# Mutating a nanobody against a plant acireductone dioxygenase

The surface this nanobody covers on acireductone dioxygenase 3, from flowering plants, is built around a stretch of beta strand. Aromatic and sulfur-containing side chains mingle there with acidic ones, and neighbouring loops and helices add both greasy and charged groups.

The target sequence: MGEVVKDGREEVIQAWYMDDSEEDQRLPHHKDPKEFLSLDKLAELGVLSWRLDADNYETDEDLKKIRESRGYSYMDFCEVCPEKLPNYEVKVKSFFEEHLHTDEEIRYCVAGSGYFDVRDRNEAWIRVWVKKGGMIVLPAGIYHRFTVDSDNYIKAMRLFVGEPVWTPYNRPHDHLPARKEYIDNFVKVNEGGVIDASA

The starting nanobody: QVQLVESGGGLVQPRGSLRLSCAASGFDVRDHNVSWYRQAPGKEREMVSTIYVDGGSTNYSDSVKGRFTISRDNAKNTVYLHMNSLKPEDTAVYYCNAYYFDENPWGQGTQVTVSS

Co-folded model of the target and the binder:
């Protein structure tokens, strides 16, 4: 049996196509059989990911390099759990409304875990499970939603270029420049690679 | 419920000192950047000082540099604004504010009046 080189990010970030069930949003929602997707394939949708040392984030040179190279000058934390978030069940449902932002959404899980769901090119839901040590970047204009998993706990570092604008735009908001740019960069570019076959 | 409650304002003579308090409930001041703002009569609300999560670094507007000091007491879940060498132009309602998820809640503020 030969050695398989593993993507070290898979220790803290896993992605799969979701089933069609309307069961509790905090369940995994795997298809049967399960349909995992590589983080490199997720990157084709503009979703970036890293594995970082969450126990030492204050002194982590890898985190510092990412922040410097991408301009993430702003930082704070958010902690989502029943004990610390007032109106928890209402807010967890609110986070799960499909939306986009006109800026990148940058989240680094320093404790707990959660799900970030994104659409692929064919509008199928992909569920991205981010655990402690996982950092994910959702590009501006991608439609997505968030939920905790069944452990009901995540603490995430939020990053931003400059002063944050946290405004969500619930779908549909296809007229926004950020949405059009997302389509041009990550949807139409892939269609361009197939256009010769379809034209 | 998330709240920021300002206190410690009052009437003070020029060159006097005051300490304002911003007591937080429903969130941890260690996890959020907290700013003091002020609004003088007939003027726009303006930033005075910010204390950042990122290493506890601080920022001050030019009008208060060297006279005001922002600090954080994690045990009391409170941010302070120490105001020294007060001037009549420092007269304003002072507010503290933080980003909390996708909102910036504002309190009622605390009045500081500097007059002889």
């Amino acid at each position: 049996m030969g050695e398989v080189v593993k993507d070290g990010r898979e220790e803290v970030i896993q992605a799969w196509y979701m089933d069609d069930s309307e069961e509790d949003q905090r369940l995994p929602h795997h298809k049967d059989p399960k349909e995992f997707l590589s983080l490199d394939k997720l990157a084709e949708l503009g979703v970036l990911s890293w594995r970082l040392d969450a126990d030492n984030y204050e002194t982590d040179e890898d985190l510092k390099k990412i922040r410097e190279s991408r301009g993430y000058s702003y930082m704070d934390f958010c902690e989502v759990c029943p004990e610390k978030l007032p109106n928890y069940e209402v807010k967890v449902k609110s986070f799960f409304e499909e939306h986009l932002h006109t800026d990148e959404e940058i989240r680094y899980c320093v404790a707990g875990s959660g799900y970030f769901d994104v659409r692929d090119r064919n509008e199928a839901w992909i569920r991205v499970w981010v655990k402690k040590g996982g950092m994910i970047v959702l590009p501006a204009g991608i439609y997505h939603r968030f939920t905790v998993d069944s452990d009901n706990y995540i603490k995430a570092m939020r990053l931003f270029v400059g002063e944050p604008v946290w405004t969500p735009y619930n779908r549909p908001h296809d007229h926004l420049p950020a949405r059009k740019e997302y389509i041009d960069n990550f949807v139409k570019v892939n269609e361009g690679g197939v256009i010769d076959a379809s034209a | 419920q998330v709240q920021l409650v300002e206190s410690g304002g009052g009437l003070v003579q020029p060159r006097g000192s005051l300490r304002l308090s911003c007591a937080a409930s429903g969130f941890d001041v260690r996890d959020h950047n907290v700013s003091w703002y002020r609004q003088a009569p007939g003027k726009e609300r303006e930033m005075v000082s910010t204390i950042y999560v990122d290493g506890g670094s601080t920022n001050y507007s030019d009008s208060v540099k060297g006279r005001f000091t922002i600090s954080r007491d994690n045990a009391k879940n409170t941010v302070y604004l120490h105001m020294n060498s007060l001037k009549p132009e420092d007269t304003a309602v002072y507010y503290c504010n933080a980003y909390y998820f996708d909102e910036n809640p504002w309190g009622q503020g605390t009045q500081v009046t500097v007059s002889s």

Residues are numbered sequentially along each chain, not by an antibody scheme. All structures and changes in binding described here come from computation, and none has been measured.

At the outset, the binder's CDR1 lies along the target's M75 and F77, CDR2 meets M75, F77 and R67, and CDR3 spans a region from Y74 and P164 to L85 and F95. Each round mutates the incumbent, the best design so far, and is judged against it. Mutations are always in the binder.

## Round 1: D102P

The binder's D102, in CDR3, only grazes the target's R158 and W166. With proline there, the design underperforms badly in silico.

No reliable binding arrangement emerges. Since the aspartate makes so little contact, the cause may be proline's restriction of the loop backbone.

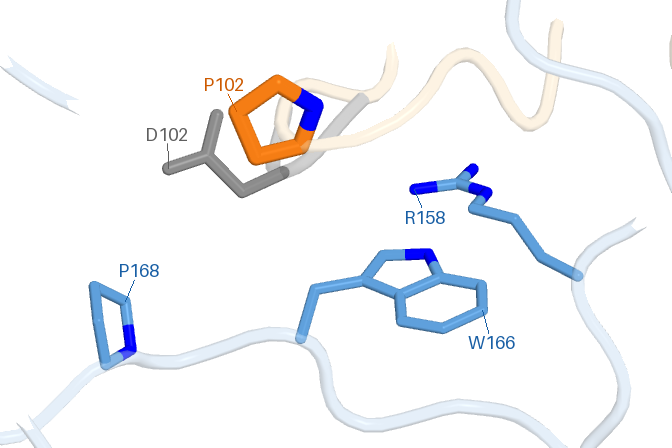
D102P laid onto the earlier design's pose near R158, W166 and P168, with the old side chain gray, the new one orange and target residues blue. Here and below, any dashes link polar atoms that lie close in one sampled model; the description keeps to bonds found in a majority of the models.

## Round 2: D31N/D102A

D31, in CDR1, rests against the target's F77, shares a backbone hydrogen bond with it and forms a salt bridge with K155, though it also sits near the like-charged E79. It becomes asparagine, while the lightly engaged D102 becomes alanine. The pair is predicted to weaken binding sharply.

Again the binder cannot be placed with confidence. Two negative charges disappear together, and neither mutation can be singled out.

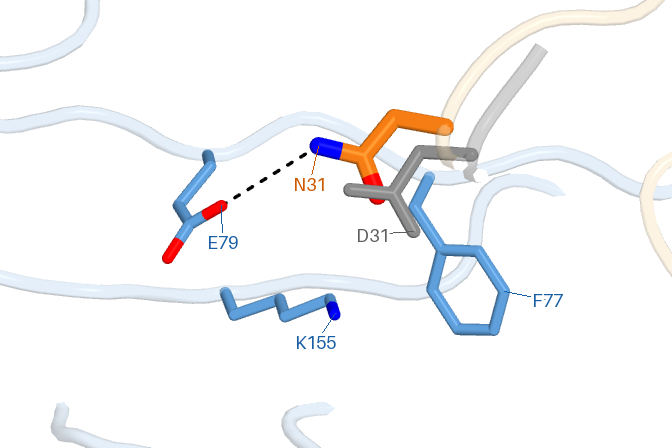
D31N beside the target's F77, E79 and K155.

## Round 3: Y99D

In CDR3, Y99 lies against the target's Y74 and P164 and hydrogen-bonds to E163. With aspartate in its place, the modelled interface deteriorates.

D99 keeps only a hydrogen bond to Y74. The binder's H32 gains a bond to the target's F77 backbone, but F101 loses touch with V80. A short acid probably cannot replace the ring's broad contact, and it is a poor partner for the acidic E163.

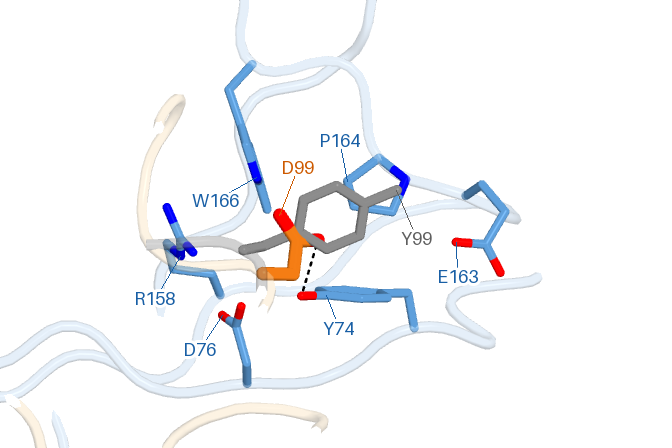
Y99D among target residues including Y74, E163 and P164.

## Round 4: N33S/S57R

N33, in CDR1, hydrogen-bonds to the backbone of the target's M75, while S57, in CDR2, has no lasting contact. Changing them to serine and arginine gives a design that is superior by the score, and it becomes the incumbent.

S33 hydrogen-bonds to the target's Y74, and R57 brushes S73 and Y74. The binder's unchanged Y52 now settles against Y74 and E163 and hydrogen-bonds to the latter. Recruiting this ring may explain the gain, though either mutation could be responsible.

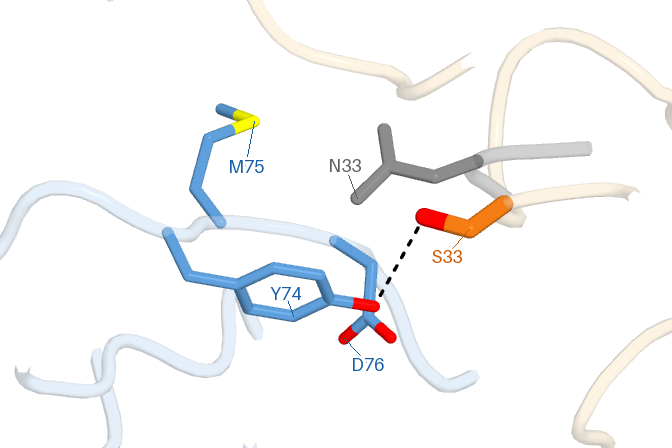
N33S next to the target's Y74, M75 and D76.

## Round 5: D31N/F101Y

F101, in CDR3, nestles among the target's C78, E79, V80, L85 and F95. It gains a hydroxyl, and D31, the partner of F77 and K155, again becomes asparagine. This variant underperforms the incumbent in silico.

N31 retains the backbone bond to F77 but loses the packing and the salt bridge. Y101 bonds to the E79 backbone and, through its own backbone, to R158, while leaving V80 and F95. Elsewhere, the binder's Y99 gains a hydrogen bond to E163, and its framework residue V2 parts from the target's P86. The losses at either mutated site could account for the result.

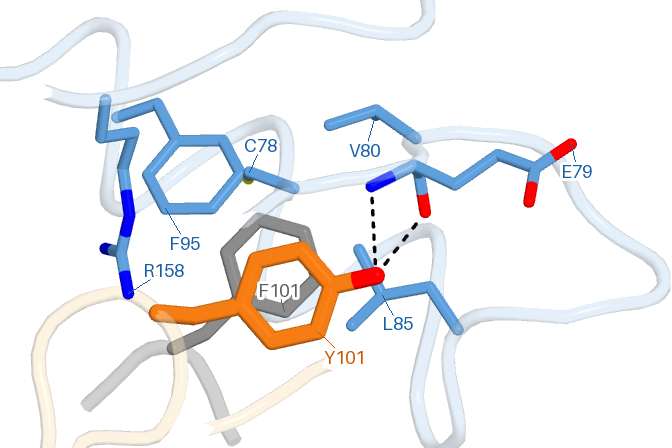
F101Y with the target's C78, E79, V80, L85, F95 and R158.

## Round 6: F101Q

The same phenylalanine, in its largely hydrophobic niche, now becomes glutamine. Predicted binding is essentially unchanged, and the incumbent stays.

Q101 lies against C78 and L85 and forms backbone-mediated hydrogen bonds with E79 and R158. Contacts with V80 and F95 go, as does the one between V2 and P86. The polar bonds plausibly offset the lost packing, so a ring is not obligatory here.

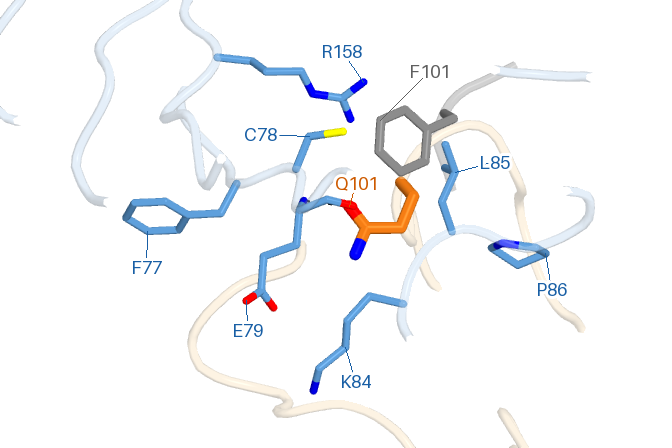
F101Q near target residues including C78, E79, L85 and R158.

## Round 7: F101Y

This time tyrosine alone replaces the ring that touches C78, E79, V80, L85 and F95. The modelled interface deteriorates severely.

Y101 holds on to C78, L85 and F95 and makes the same hydrogen bonds as glutamine, but the whole binder shifts. D102 gains contact with the target's F95, while D31 loses both its packing and its backbone bond with F77, and V2 leaves P86. Perhaps a rigid, lengthened ring is harder to accommodate than flexible glutamine. The contacts do not explain why adding D31N made the loss milder.

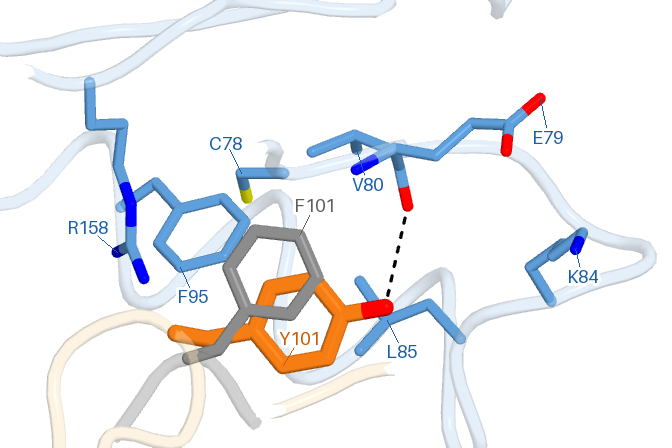
F101Y and its target neighbours, including C78, E79, V80, L85 and F95.

## Round 8: D31V/V53L/Y100L

All three CDRs change. D31 engages the target's F77 and K155, V53 sits against M75, D76 and F77, and Y100 leans on L85 while hydrogen-bonding to the K84 backbone. The triple mutant is far inferior by the score.

It has no dependable pose. Losing a salt bridge, crowding the strand with leucine and removing a tyrosine are all possible causes.

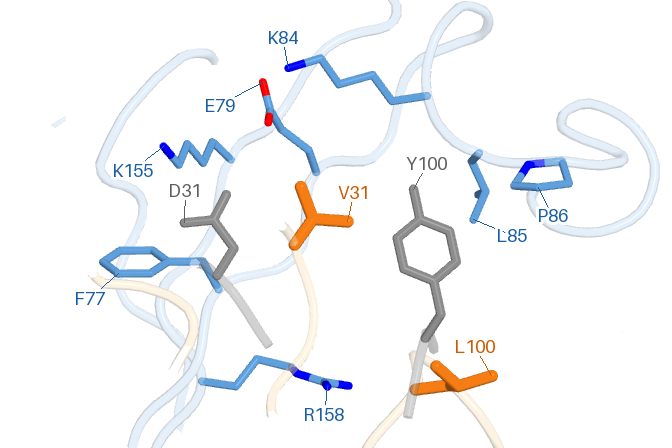
Y100L and D31V with target residues including F77, K84, L85 and K155.

## Round 9: S33P/Y100V

S33 gives up the hydroxyl with which it can bond to the target's Y74, and Y100 the ring it lays against L85 beside K84. Together these mutations are predicted to weaken binding.

P33 still touches Y74, without the hydrogen bond. V100 makes no lasting contact, probably being too short, and V2 loses P86. Both sites may contribute.

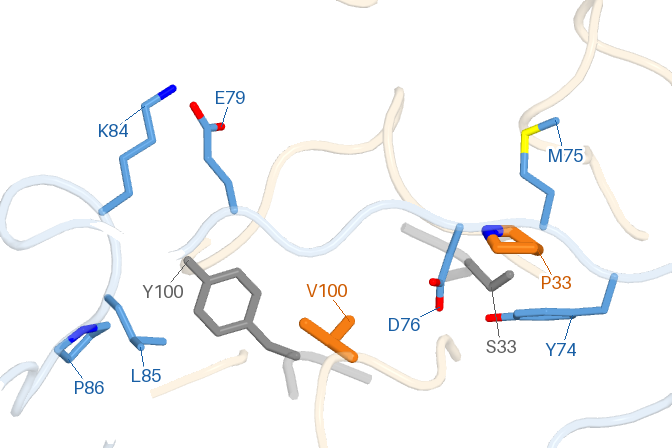
Y100V and S33P with target residues including Y74, K84 and L85.

## Round 10: Y52N/F101Y

Y52 lies against the target's Y74 and E163 and hydrogen-bonds to E163, while F101 occupies the niche by V80 and L85. With asparagine and tyrosine in these places, the design underperforms by a wide margin in silico.

The modelling settles on no trustworthy complex. Because F101Y is very costly alone, this says little about Y52N.

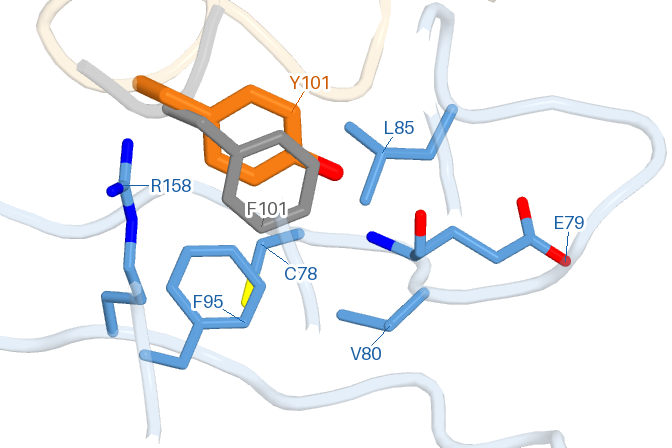
F101Y laid onto the earlier design's pose, among the target's C78, E79, V80, L85, F95 and R158.

## Round 11: Y100D

Y100, which touches the target's L85 and bonds to the K84 backbone, becomes aspartate. The mutation is predicted to weaken binding greatly.

No convincing pose remains. This single change suggests that the tyrosine's reach and flat surface matter, and an acid near the target's E79 may add repulsion.

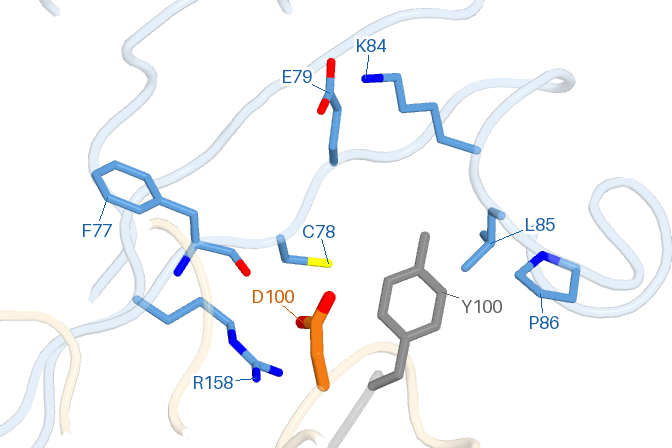
Y100D near target residues including E79, K84, L85 and P86.

## Round 12: D31E/Y99N/F101Y

D31, beside the target's F77 and K155, is lengthened. Y99, which in this incumbent only skims R158 and W166, is shortened, and F101 gains a hydroxyl in its niche. The combination is inferior by the score.

E31 preserves the aspartate's contacts, and N99 hydrogen-bonds to Y74 and W166. Y101 again bonds with E79 and R158 but loses F95, and V2 leaves P86. F101Y is a likely contributor, although the loss is smaller than with that mutation alone.

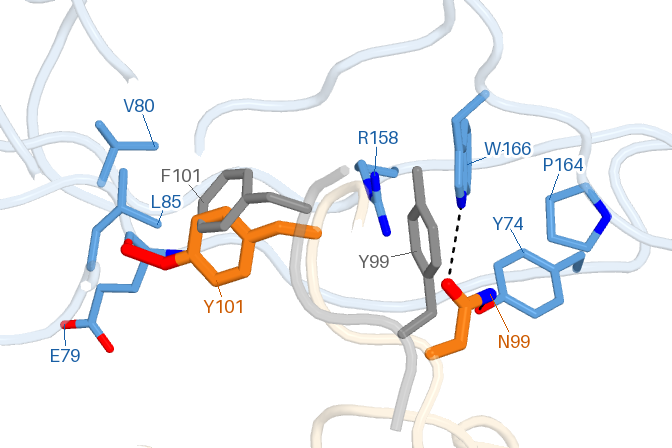
F101Y and Y99N with target residues including Y74, E79, V80, L85 and W166.

## Round 13: D102G

In the current incumbent, D102 forms a salt bridge with the target's K91. When it becomes glycine, the modelled interface deteriorates.

G102 has no stable partner, and V2 loses P86. Removing the bridge with nothing in return may be the cost, along with a floppier loop.

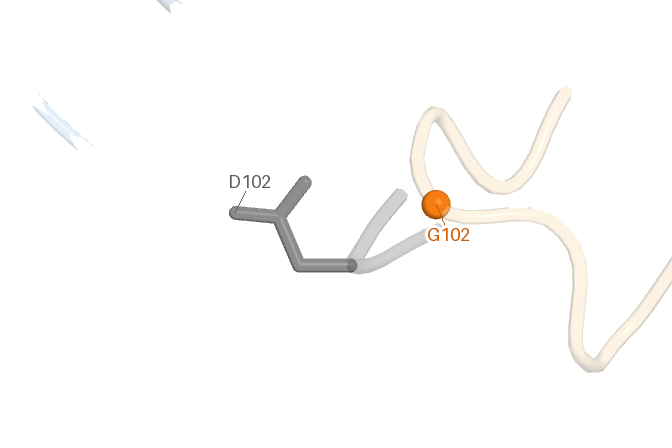
D102G with the old binder laid onto the new pose and no target residue close enough to draw.

## Round 14: D31E/Y100H

The acid facing the target's K155 grows by one carbon, and histidine replaces the tyrosine that meets K84 and L85. In silico, this design underperforms heavily.

E31 again reproduces the aspartate's contacts, whereas H100 finds no consistent partner. That points toward position 100, where a smaller ring may fall short, though the pair does not isolate it.

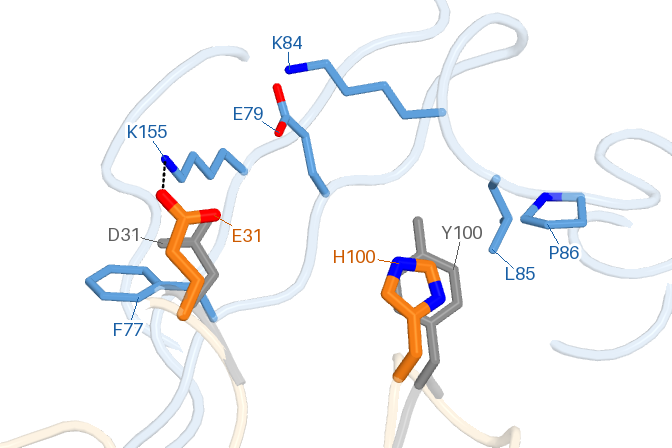
D31E and Y100H with target residues including F77, K84, L85 and K155.

## Round 15: H32N

H32, in CDR1, makes only glancing contact with the target's F77. Asparagine here is predicted to strengthen binding, and the variant takes over as incumbent.

N32 lightly touches D76 and F77, and the binder's Y99 regains its hydrogen bond to E163. The smaller residue may let the loops settle better, but these modest changes do not fully explain the gain.

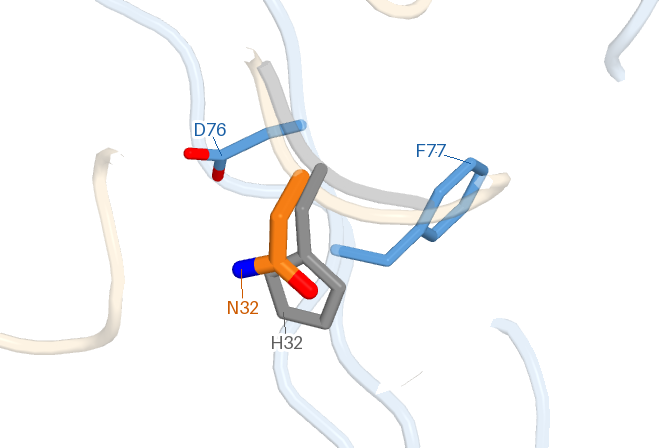
H32N beside the target's D76 and F77.

## Round 16: V53D/D54S/R57Y

In CDR2, V53 covers the target's M75, D76 and F77, D54 touches M75 and forms a salt bridge with R67, and R57 now hydrogen-bonds to the S73 backbone. Replacing all three leaves a design far inferior by the score.

Its placement is uncertain. An acid on a mostly greasy patch beside D76 looks unfavourable, as does losing the R67 bridge, but the effects cannot be separated.

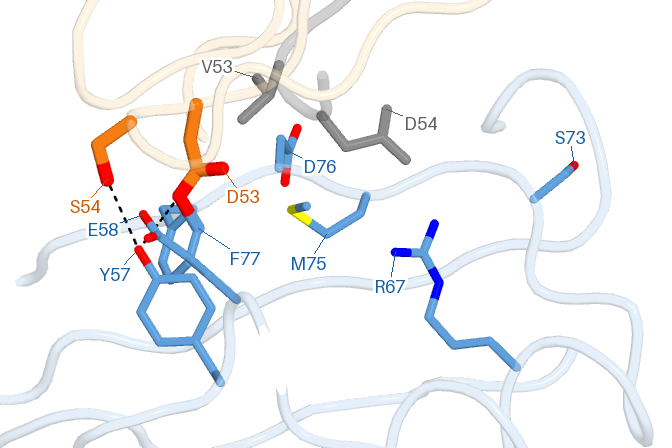
V53D and D54S with target residues including R67, M75, D76 and F77.

## Round 17: G55K/D102N/N104R

G55 in CDR2 and N104 in CDR3 have no regular target partners, while D102 pairs with K91. With lysine, asparagine and arginine at positions 55, 102 and 104, the modelled interface improves, giving a new incumbent.

N102 rests against the target's W166, and the binder's E103 now supplies a salt bridge to K91. Unlike glycine, asparagine thus brings a replacement contact. K55 and R104 touch nothing consistently, though their charge might complement the target's acidic residues from a distance. No one mutation can take the credit.

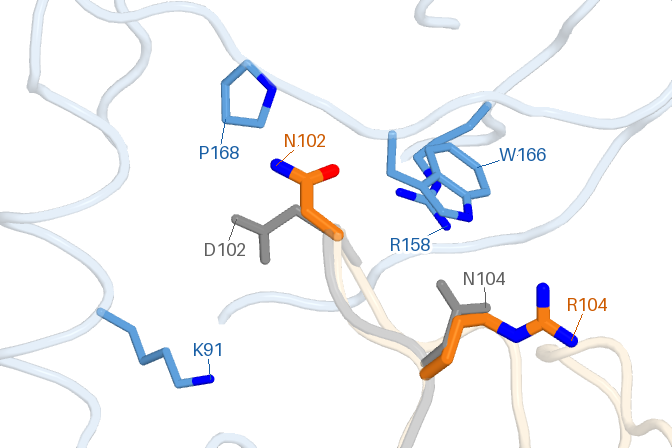
D102N and N104R near the target's K91, R158, W166 and P168.

## What the target wants

The best design overall comes from round 17 and carries H32N/N33S/G55K/S57R/D102N/N104R. It is far superior to the start by the score, and its interface is predicted with confidence.

Its sequence: QVQLVESGGGLVQPRGSLRLSCAASGFDVRDNSVSWYRQAPGKEREMVSTIYVDKGRTNYSDSVKGRFTISRDNAKNTVYLHMNSLKPEDTAVYYCNAYYFNERPWGQGTQVTVSS

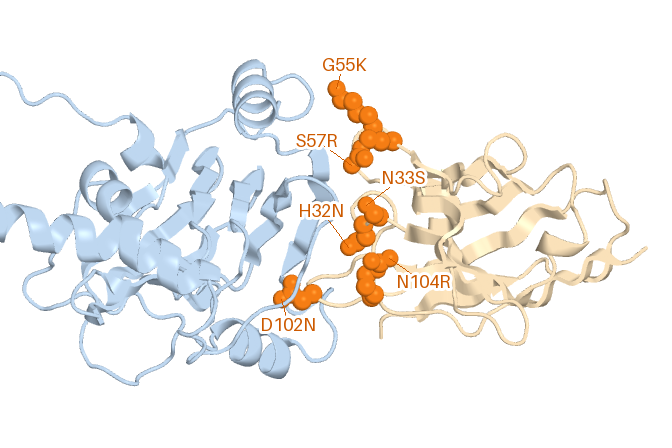
The final complex, with the target pale blue, the binder pale orange and side chains that differ from the start as orange spheres.

Along the target's central strand, the predictions favor an acid at binder position 31, bonded to F77 through the backbone and paired with K155, followed by small polar residues at 32 and 33. In CDR2, the favored design has Y52 against Y74 and E163, a compact hydrophobic V53 over M75 and F77, an acidic D54 facing R67, and R57 reaching the S73 backbone. These CDR2 residues were changed only in combinations, so their individual importance is less certain.

In CDR3, the predictions favor tyrosine at 99, against Y74, P164 and E163, and phenylalanine at 101, among C78, V80, L85 and F95, with glutamine about equally good. Tyrosine also looks worth keeping at 100: every variant replacing it fares worse, although it is not among the final model's main contacts. N102 on W166 and an acidic E103 at K91 complete the interface.

The computed results argue against aspartate at 99 or 100, tyrosine at 101, and proline or glycine at 102.